# A nanobody against glutathione S-transferase omega-like 2

A phenylalanine on one of the target's helices lies against four side chains of the starting nanobody, making it the landmark of this site. The target is glutathione S-transferase omega-like 2 from Schizosaccharomyces pombe, represented by its GST C-terminal domain. All structures and effects on binding here are a model's informed guesses, not measurements.

Target sequence: PSSLRTKIDELNDYFYDTVNNGVYKTGFATTAEAYEKNVRVVFQGLDRLEQVLKESKGPFLLGDHLTETDVRLYTTIVRFDPVYVQHFKCNIGTIRHNYPHINQWLKRLYWKHPAFHETTDFKHIKCHY

Starting nanobody: QVQLVESGGGLVQAGGSLRLSCAVSGRTSSIFIMGWFRQAPGKEREFVAGILAEIGGSYVADSAKGRFTISRDNAKNSVYLQMDSLKPEDTALYYCAAKAKDSSIPGFTPEAVNYWGQGTQVTVSS

This is the structural model for those sequences.
């Protein structure tokens, strides 16, 4: 049904705007006011993502099926603690300490799905330490 | 210990194109963000575009979106600003800028920038 697809698309756009692009809006903010607004929006997005994963009926964001939404979010979340917290100052909290369902989801994708494990470039992530 | 040298500025007709280059030397591994700011006479220095030095994500100011593209060539230690569809209001002194990995200042404001070039003039005539 078109209404269900519209709701799914709204959720995908929400996470793109708040999380995937939100870390860039925070890191490239040109005023203190913009930084403070943008960093709060990122964590509002993470709060909602945490709740969606807590309520999911399966191992993925939308249940038992891996979708493009999981893939897109993975690319930002895998970098969040080592890159965006430290260097973009997206630092109200961390995935590891403040978002247990996101953290479990990240670990499942990295360790149990070879496509994610094989495409994660920890060398580049570690170079930011 | 990082040095930034801009080139490619000049006089161009409205609707034209220019490509600015920024050569980067010194301790380039210490750089987190490279980018471009501009300053028109009587105005404050404003952000134009930025790029993450190693992983390549970029961000372009709303005033330049769709017209300007930032890119990098790590082999040449260079960052480029391709400027298309130029308008007279793009007339400004354009500065290459770099932010270090160990900076504690959030964002990419002039205050957060650790290294500046000397600037290259872009003049767009009607």
């Amino acid at each position: 049904p078109s209404s269900l697809r519209t709701k799914i698309d709204e959720l995908n756009d929400y996470f793109y705007d708040t999380v995937n692009n939100g870390v860039y809006k925070t890191g490239f903010a040109t005023t203190a006011e913009a930084y403070e607004k943008n960093v709060r929006v990122v964590f509002q997005g993470l709060d909602r993502l945490e709740q969606v994963l807590k309520e999911s009926k399966g191992p993925f964001l939308l249940g038992d099926h891996l979708t493009e939404t999981d893939v897109r979010l993975y690319t930002t979340i895998v970098r969040f603690d080592p890159v965006y917290v430290q260097h973009f100052k997206c630092n109200i909290g961390t995935i590891r300490h403040n978002y247990p369902h996101i953290n479990q989801w990240l670990k499942r994708l990295y360790w149990k799905h070879p496509a994610f494990h094989e495409t994660t470039d920890f060398k580049h992530i570690k170079c930011h330490y | 210990q990082v040095q930034l040298v801009e080139s490619g500025g000049g006089l161009v007709q409205a609707g034209g194109s220019l490509r600015l280059s920024c050569a980067v030397s010194g301790r380039t591994s210490s750089i987190f963000i490279m980018g471009w700011f501009r300053q028109a006479p009587g105005k404050e220095r404003e952000f134009v575009a930025g790029i993450l030095a190693e992983i390549g994500g970029s961000y372009v100011a709303d005033s330049a979106k769709g017209r300007f593209t930032i890119s990098r060539d790590n082999a040449k230690n260079s960052v480029y600003l391709q400027m298309d569809s130029l308008k007279p209001e793009d007339t400004a002194l354009y500065y290459c800028a770099a932010k270090a990995k160990d900076s504690s200042i959030p964002g990419f404001t002039p205050e957060a920038v650790n290294y500046w070039g000397q600037g290259t003039q872009v003049t767009v005539s009607s």

Numbering runs sequentially along each chain, without an antibody scheme. Each candidate carries mutations in the nanobody and is compared with the baseline, the best design so far.

## 1. G57A

Q: Gly57 in CDR2 grazes target Tyr24. Is G57A predicted to improve on the baseline?

A: No, it is a step backward, with no reliable placement on the target. Even a methyl group may crowd this spot, or the loop may need glycine's backbone freedom.

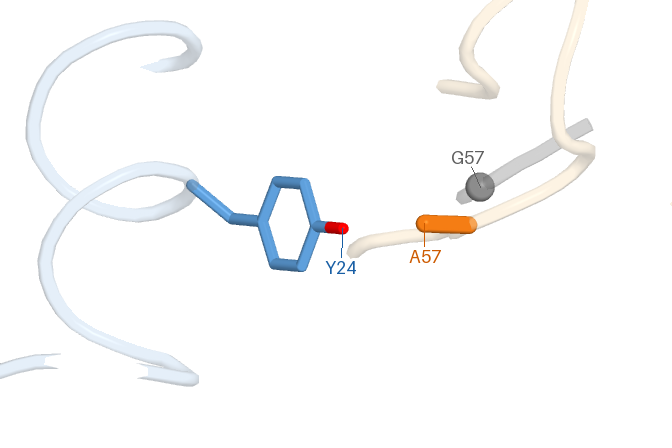
G57A near target Tyr24, with the old side chain gray, the new one orange and target residues blue. Dashes in these pictures mark polar contacts in a single prediction; the discussion ignores those that don't recur across predictions.

## 2. P106K/F108L

Q: In CDR3, Pro106 rests on target Tyr35 and Lys89, while Phe108 meets target Phe28 and forms a backbone hydrogen bond with Ala29. Would P106K/F108L be a stronger or weaker binder?

A: Neither; predicted binding is comparable, so the baseline stays. Both replacements keep those contacts, probably because lysine's hydrocarbon stem and leucine supply enough nonpolar surface. Nanobody Tyr59 gains target Tyr24, but Lys101 and Ser103 lose their backbone hydrogen bonds to target His87 and Lys89.

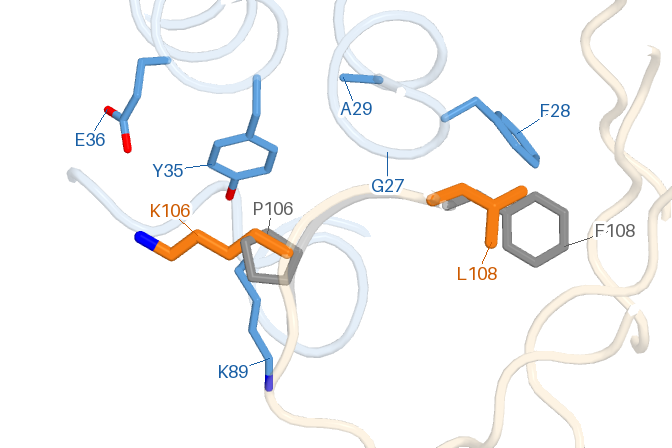
F108L and P106K with target Phe28, Ala29, Tyr35 and Lys89.

## 3. G57I

Q: Gly57 only brushes target Tyr24. Does G57I show enhanced predicted affinity over the baseline?

A: No, it is diminished, and the binding mode becomes uncertain. Since both small alanine and branched isoleucine lose ground, the position seems to suit having no side chain.

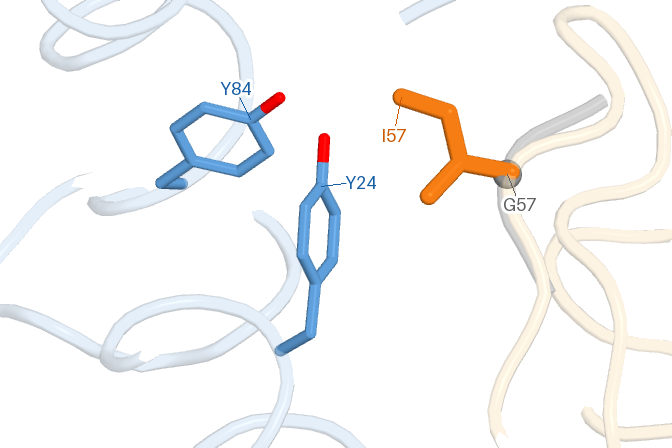
G57I with target Tyr24 and Tyr84.

## 4. I33L/E54S/P106M

Q: Ile33 in CDR1 touches target Phe28, Glu54 in CDR2 touches target His128, and Pro106 lies on target Tyr35 and Lys89. Does I33L/E54S/P106M improve binding?

A: No, predicted binding declines, and no convincing complex emerges. Different branching beside Phe28, a shorter side chain at 54 or a looser CDR3 could each contribute.

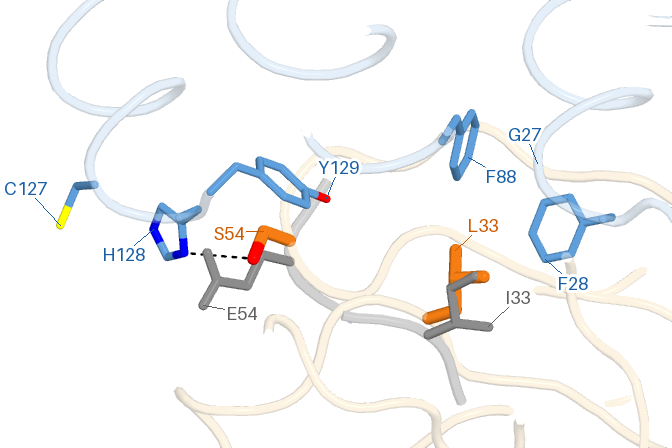
E54S and I33L with target Phe28, Phe88 and His128.

## 5. I105Q

Q: Ile105 in CDR3 has no lasting contact with the target. Is I105Q likely to harm binding?

A: No, it is predicted to help, and it becomes the baseline. Gln105 just reaches target Lys89, too lightly to explain much. A polar amide may suit a water-exposed position better than isoleucine does.

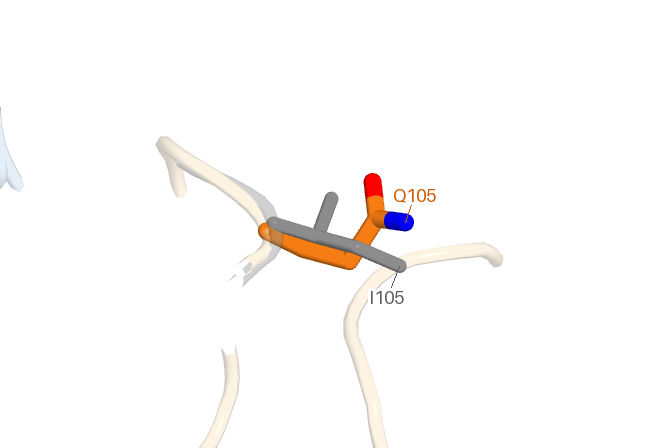
I105Q, with no target residue near enough to draw.

## 6. S103R/P106L

Q: Ser103 has a backbone hydrogen bond with target Lys89, and Pro106 sits against that lysine and target Tyr35. Is S103R/P106L predicted to improve on the baseline?

A: No, it is a large step backward, without a trustworthy pose. Arginine brings bulk and positive charge near a lysine, and losing proline may relax the loop. Candidate 2 tolerates losing proline, which casts some suspicion on arginine without isolating it.

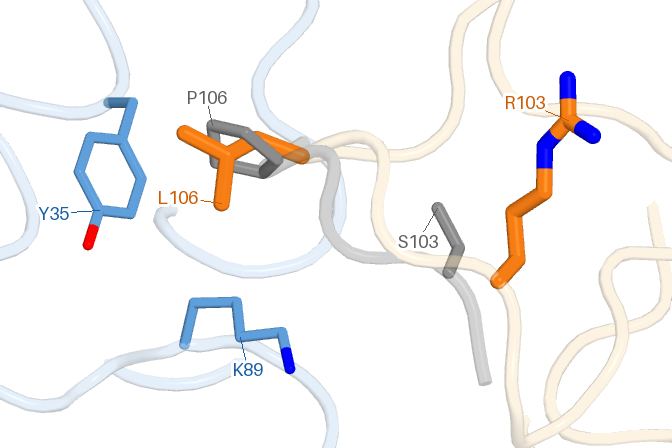
P106L and S103R with target Tyr35 and Lys89.

## 7. I51Q/L52Y/K101H

Q: Ile51 skims target Phe28, and Leu52 nestles against target Tyr24 and Phe88. Lys101 both touches target His87 and shares a backbone hydrogen bond with it. Would I51Q/L52Y/K101H bind more strongly or more weakly?

A: Much more weakly, the model predicts, and it cannot settle on a placement. Tyrosine may overfill leucine's space among the aromatic rings, though either accompanying mutation could be responsible.

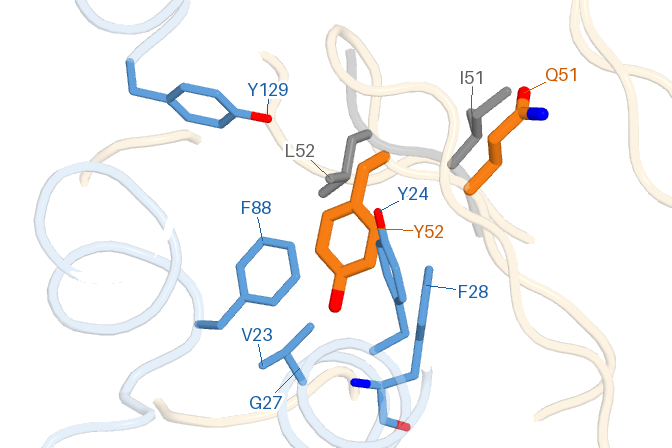
L52Y and I51Q with target Tyr24, Phe28 and Phe88.

## 8. I33G/G57R

Q: Ile33 leans on target Phe28, and Gly57 lies at the edge of target Tyr24. Does I33G/G57R show enhanced predicted affinity?

A: No, it is diminished, with no dependable pose. The pair removes a nonpolar side chain from the interface and adds a long one where glycine has so far fared best. Both plausibly cost something.

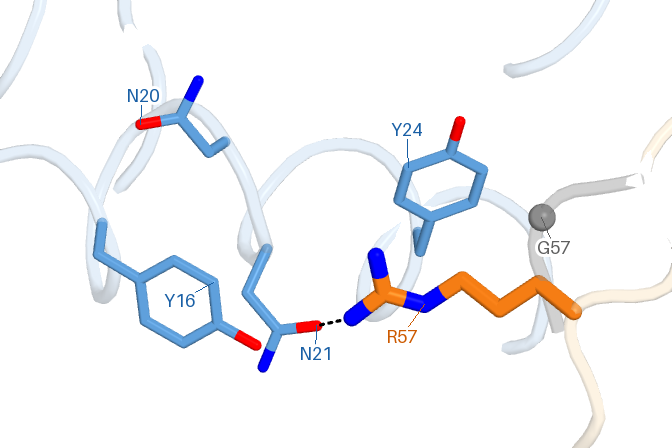
G57R with target Tyr16, Asn20, Asn21 and Tyr24.

## 9. I33A

Q: Ile33 presses against target Phe28. Compared with the baseline, does I33A bind better?

A: No, predicted binding declines. Ala33 still touches Phe28, but nanobody Lys101 stops packing against target His87. Isoleucine's larger side chain probably fills this space better and may support neighboring contacts.

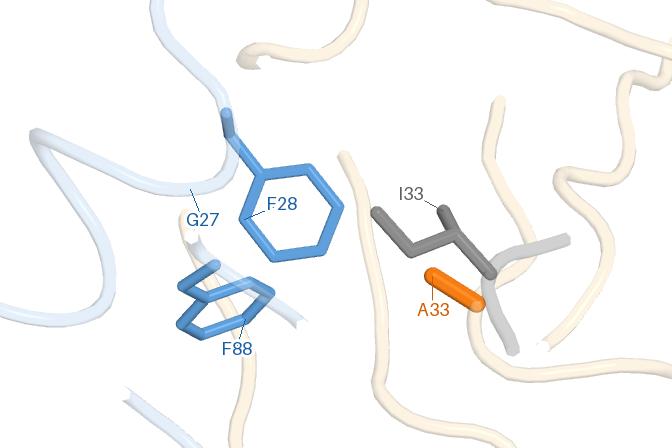
I33A with target Gly27, Phe28 and Phe88.

## 10. F108N

Q: Phe108 lies against target Phe28 and pairs its backbone with target Ala29. Is F108N likely to harm binding?

A: Yes, the predicted harm is large, and the model loses confidence in the complex. Asparagine has the same backbone groups, but its small polar side chain is a poor partner for an aromatic ring. Leucine's acceptance in candidate 2 suggests that nonpolar bulk matters more than aromaticity.

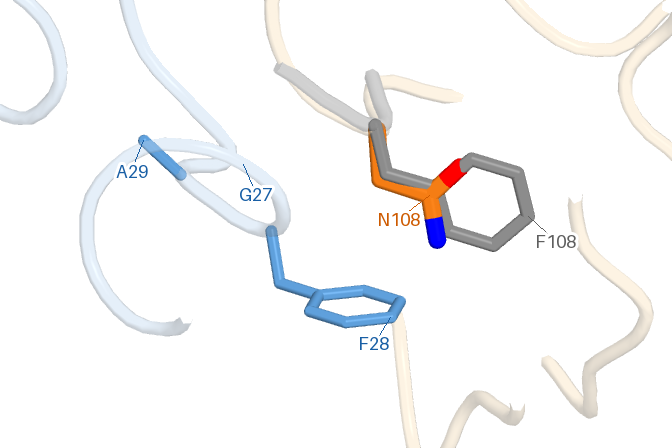
F108N with target Gly27, Phe28 and Ala29.

## 11. E54R

Q: In the current baseline, Glu54 makes only glancing contact with target His124. Is E54R predicted to be an improvement?

A: No, it is roughly equal and is not kept. Arg54 settles against target His128. That a charge reversal matters so little suggests a peripheral position with no strong charge preference.

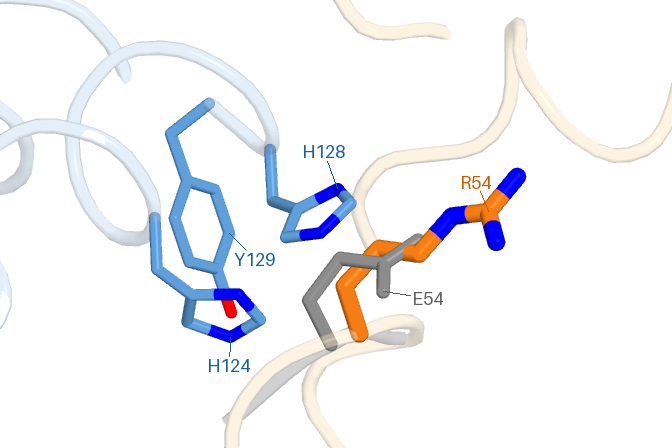
E54R with target His124, His128 and Tyr129.

## 12. A53V

Q: Ala53 in CDR2 makes no consistent target contact. Would A53V give a stronger or weaker binder?

A: A stronger one, by prediction, and it becomes the baseline. Val53 also stays clear of the target, so contacts do not explain the gain. Its branched side chain might steady the loop that carries Leu52.

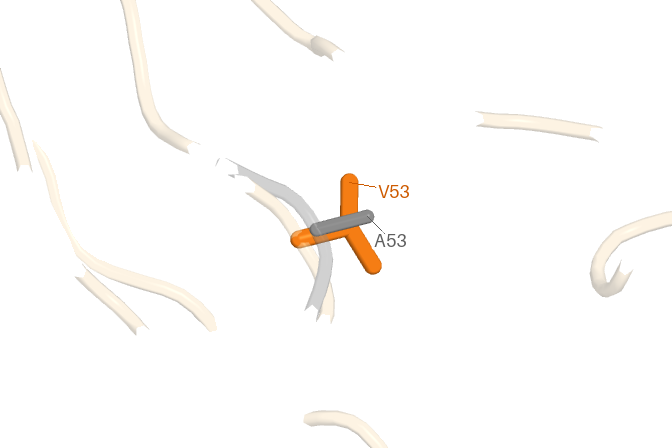
A53V, with no target residue within drawing range.

## 13. Y59N

Q: Tyr59 spreads over target Lys25 and Phe28. Does Y59N show enhanced predicted affinity?

A: No, it is sharply diminished, and the pose is in doubt. A broad ring can cover both a lysine's hydrocarbon stem and a phenylalanine, which asparagine is probably too short and polar to do.

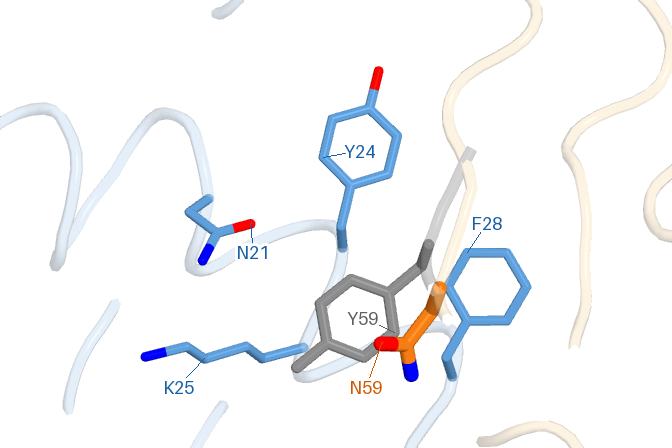
Y59N with target Tyr24, Lys25 and Phe28.

## 14. Y59F/K101S

Q: Tyr59 covers target Lys25 and Phe28. Lys101 touches target His87, with a backbone hydrogen bond to it, and also bonds to the backbone of target His128. Does Y59F/K101S improve binding?

A: Yes, predicted binding improves, making this the baseline. Phe59 keeps both partners and adds target Tyr24, while Ser101 only grazes His87. Nanobody Ile33 gains target His87, and Phe32 loses target Phe88. The hydroxyl at 59 seems dispensable, but neither mutation can take the credit alone.

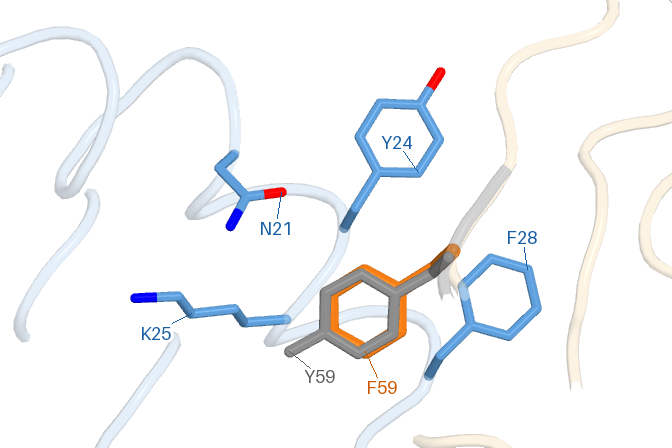
Y59F with target Tyr24, Lys25 and Phe28.

## 15. I55M/G57R/F108W

Q: Ile55 rests on target Arg79 and Val83, Gly57 brushes target Tyr24, and Phe108 meets target Phe28 and the Ala29 backbone. Is I55M/G57R/F108W likely to harm binding?

A: Yes, severely in the prediction, with no credible placement. Gly57 is again replaced, and tryptophan may be too large beside Phe28. Methionine's share is unknown.

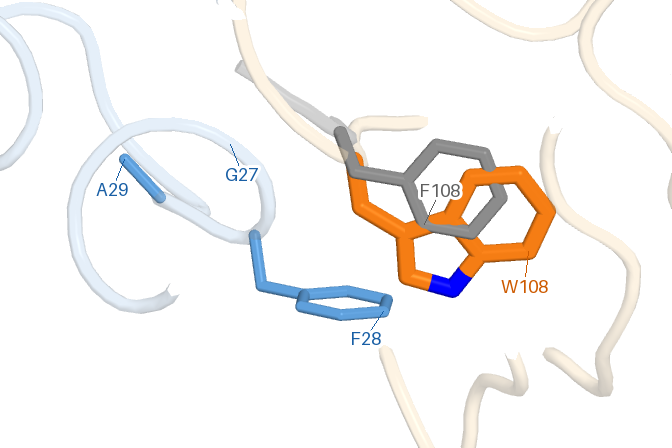
F108W with target Gly27, Phe28 and Ala29.

## 16. S101K

Q: Ser101 lightly touches target His87. Is S101K predicted to improve on the baseline?

A: No, it is a step backward. Lys101 restores the backbone hydrogen bond with His87 and nanobody Phe32 regains target Phe88, but Ile33 loses both target residues. In this background, serine seems to allow closer packing by Ile33, which may be worth more than the hydrogen bond.

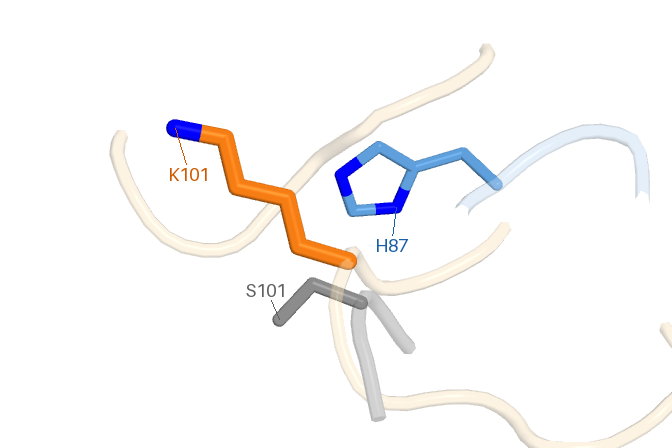
S101K with target His87.

## 17. S29F/F59Y/S101K

Q: Ser29 in CDR1 has no regular target contact, Phe59 covers target Tyr24, Lys25 and Phe28, and Ser101 grazes target His87. Would S29F/F59Y/S101K bind more strongly or more weakly?

A: More strongly, the model predicts, so it becomes the baseline. Tyr59 keeps all three partners, and Lys101 lies against His87 with a backbone hydrogen bond to target Lys89. His87 also gains packing from nanobody Leu52 and a hydrogen bond from Glu54. Nanobody Phe32 leaves His87, and Leu52 leaves Tyr24.

Two of these mutations are reversions, so only S29F separates this design from the earlier baseline, candidate 12. Phe29 has no steady target contact itself, so its benefit is presumably indirect, perhaps through the shape of CDR1.

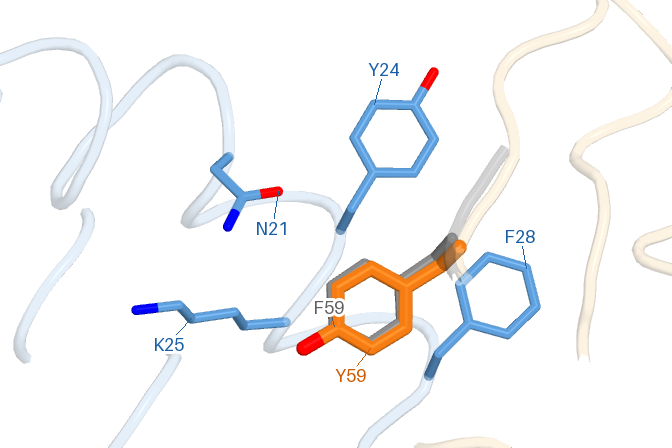
F59Y with target Tyr24, Lys25 and Phe28.

## 18. I31V

Q: Ile31 in CDR1 just reaches target His87. Does I31V show enhanced predicted affinity?

A: No, it is comparable, and the baseline stays. Val31 makes the same faint contact, so isoleucine's extra carbon appears to contribute little.

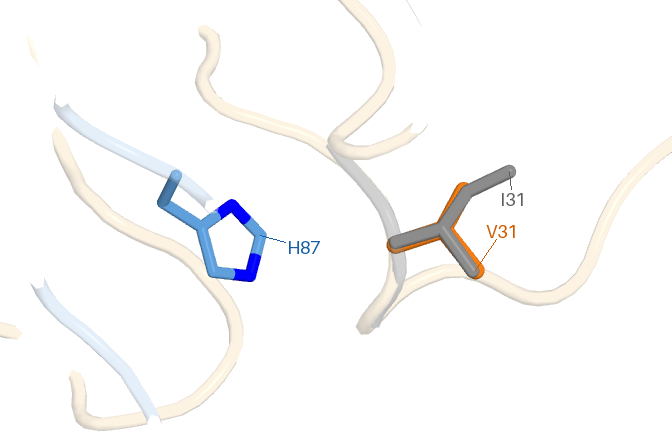
I31V with target His87.

## What this target favors

The best design is candidate 17, which differs from the start by S29F/A53V/I105Q. Its predicted binding is far better, and its interface is modelled with confidence.

Final nanobody: QVQLVESGGGLVQAGGSLRLSCAVSGRTFSIFIMGWFRQAPGKEREFVAGILVEIGGSYVADSAKGRFTISRDNAKNSVYLQMDSLKPEDTALYYCAAKAKDSSQPGFTPEAVNYWGQGTQVTVSS

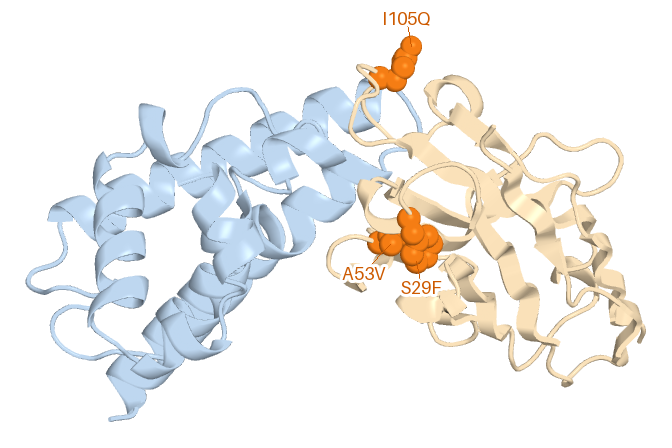
The final complex, with the target pale blue, the nanobody pale orange and side chains that differ from the start as orange spheres.

The predictions favor nonpolar cover around target Phe28, supplied by nanobody Ile33, framework Phe47, Tyr59 and Phe108. Position 33 prefers isoleucine to alanine, 59 suits an aromatic ring, and 108 suits phenylalanine or possibly leucine.

Target His87 and Phe88 form a second patch, met by nanobody Ile33 and Leu52, with Glu54 and Lys101 also engaging His87. Long or short side chains can serve at 101, depending on the background. Nearby, nonpolar Ile55 rests on target Arg79 and Tyr84. CDR3 adds backbone hydrogen bonds to target Lys89 and Ala29, while its Pro106 lies on Tyr35 and Lys89.

The predictions argue against replacing Gly57, shrinking Ile33 or putting asparagine at 59 or 108. Extra bulk at 52, 103 or 108 is suspect, though tested only in combinations. They favor keeping the central contacts and tuning residues with little or no target contact, as with Phe29, Val53 and Gln105.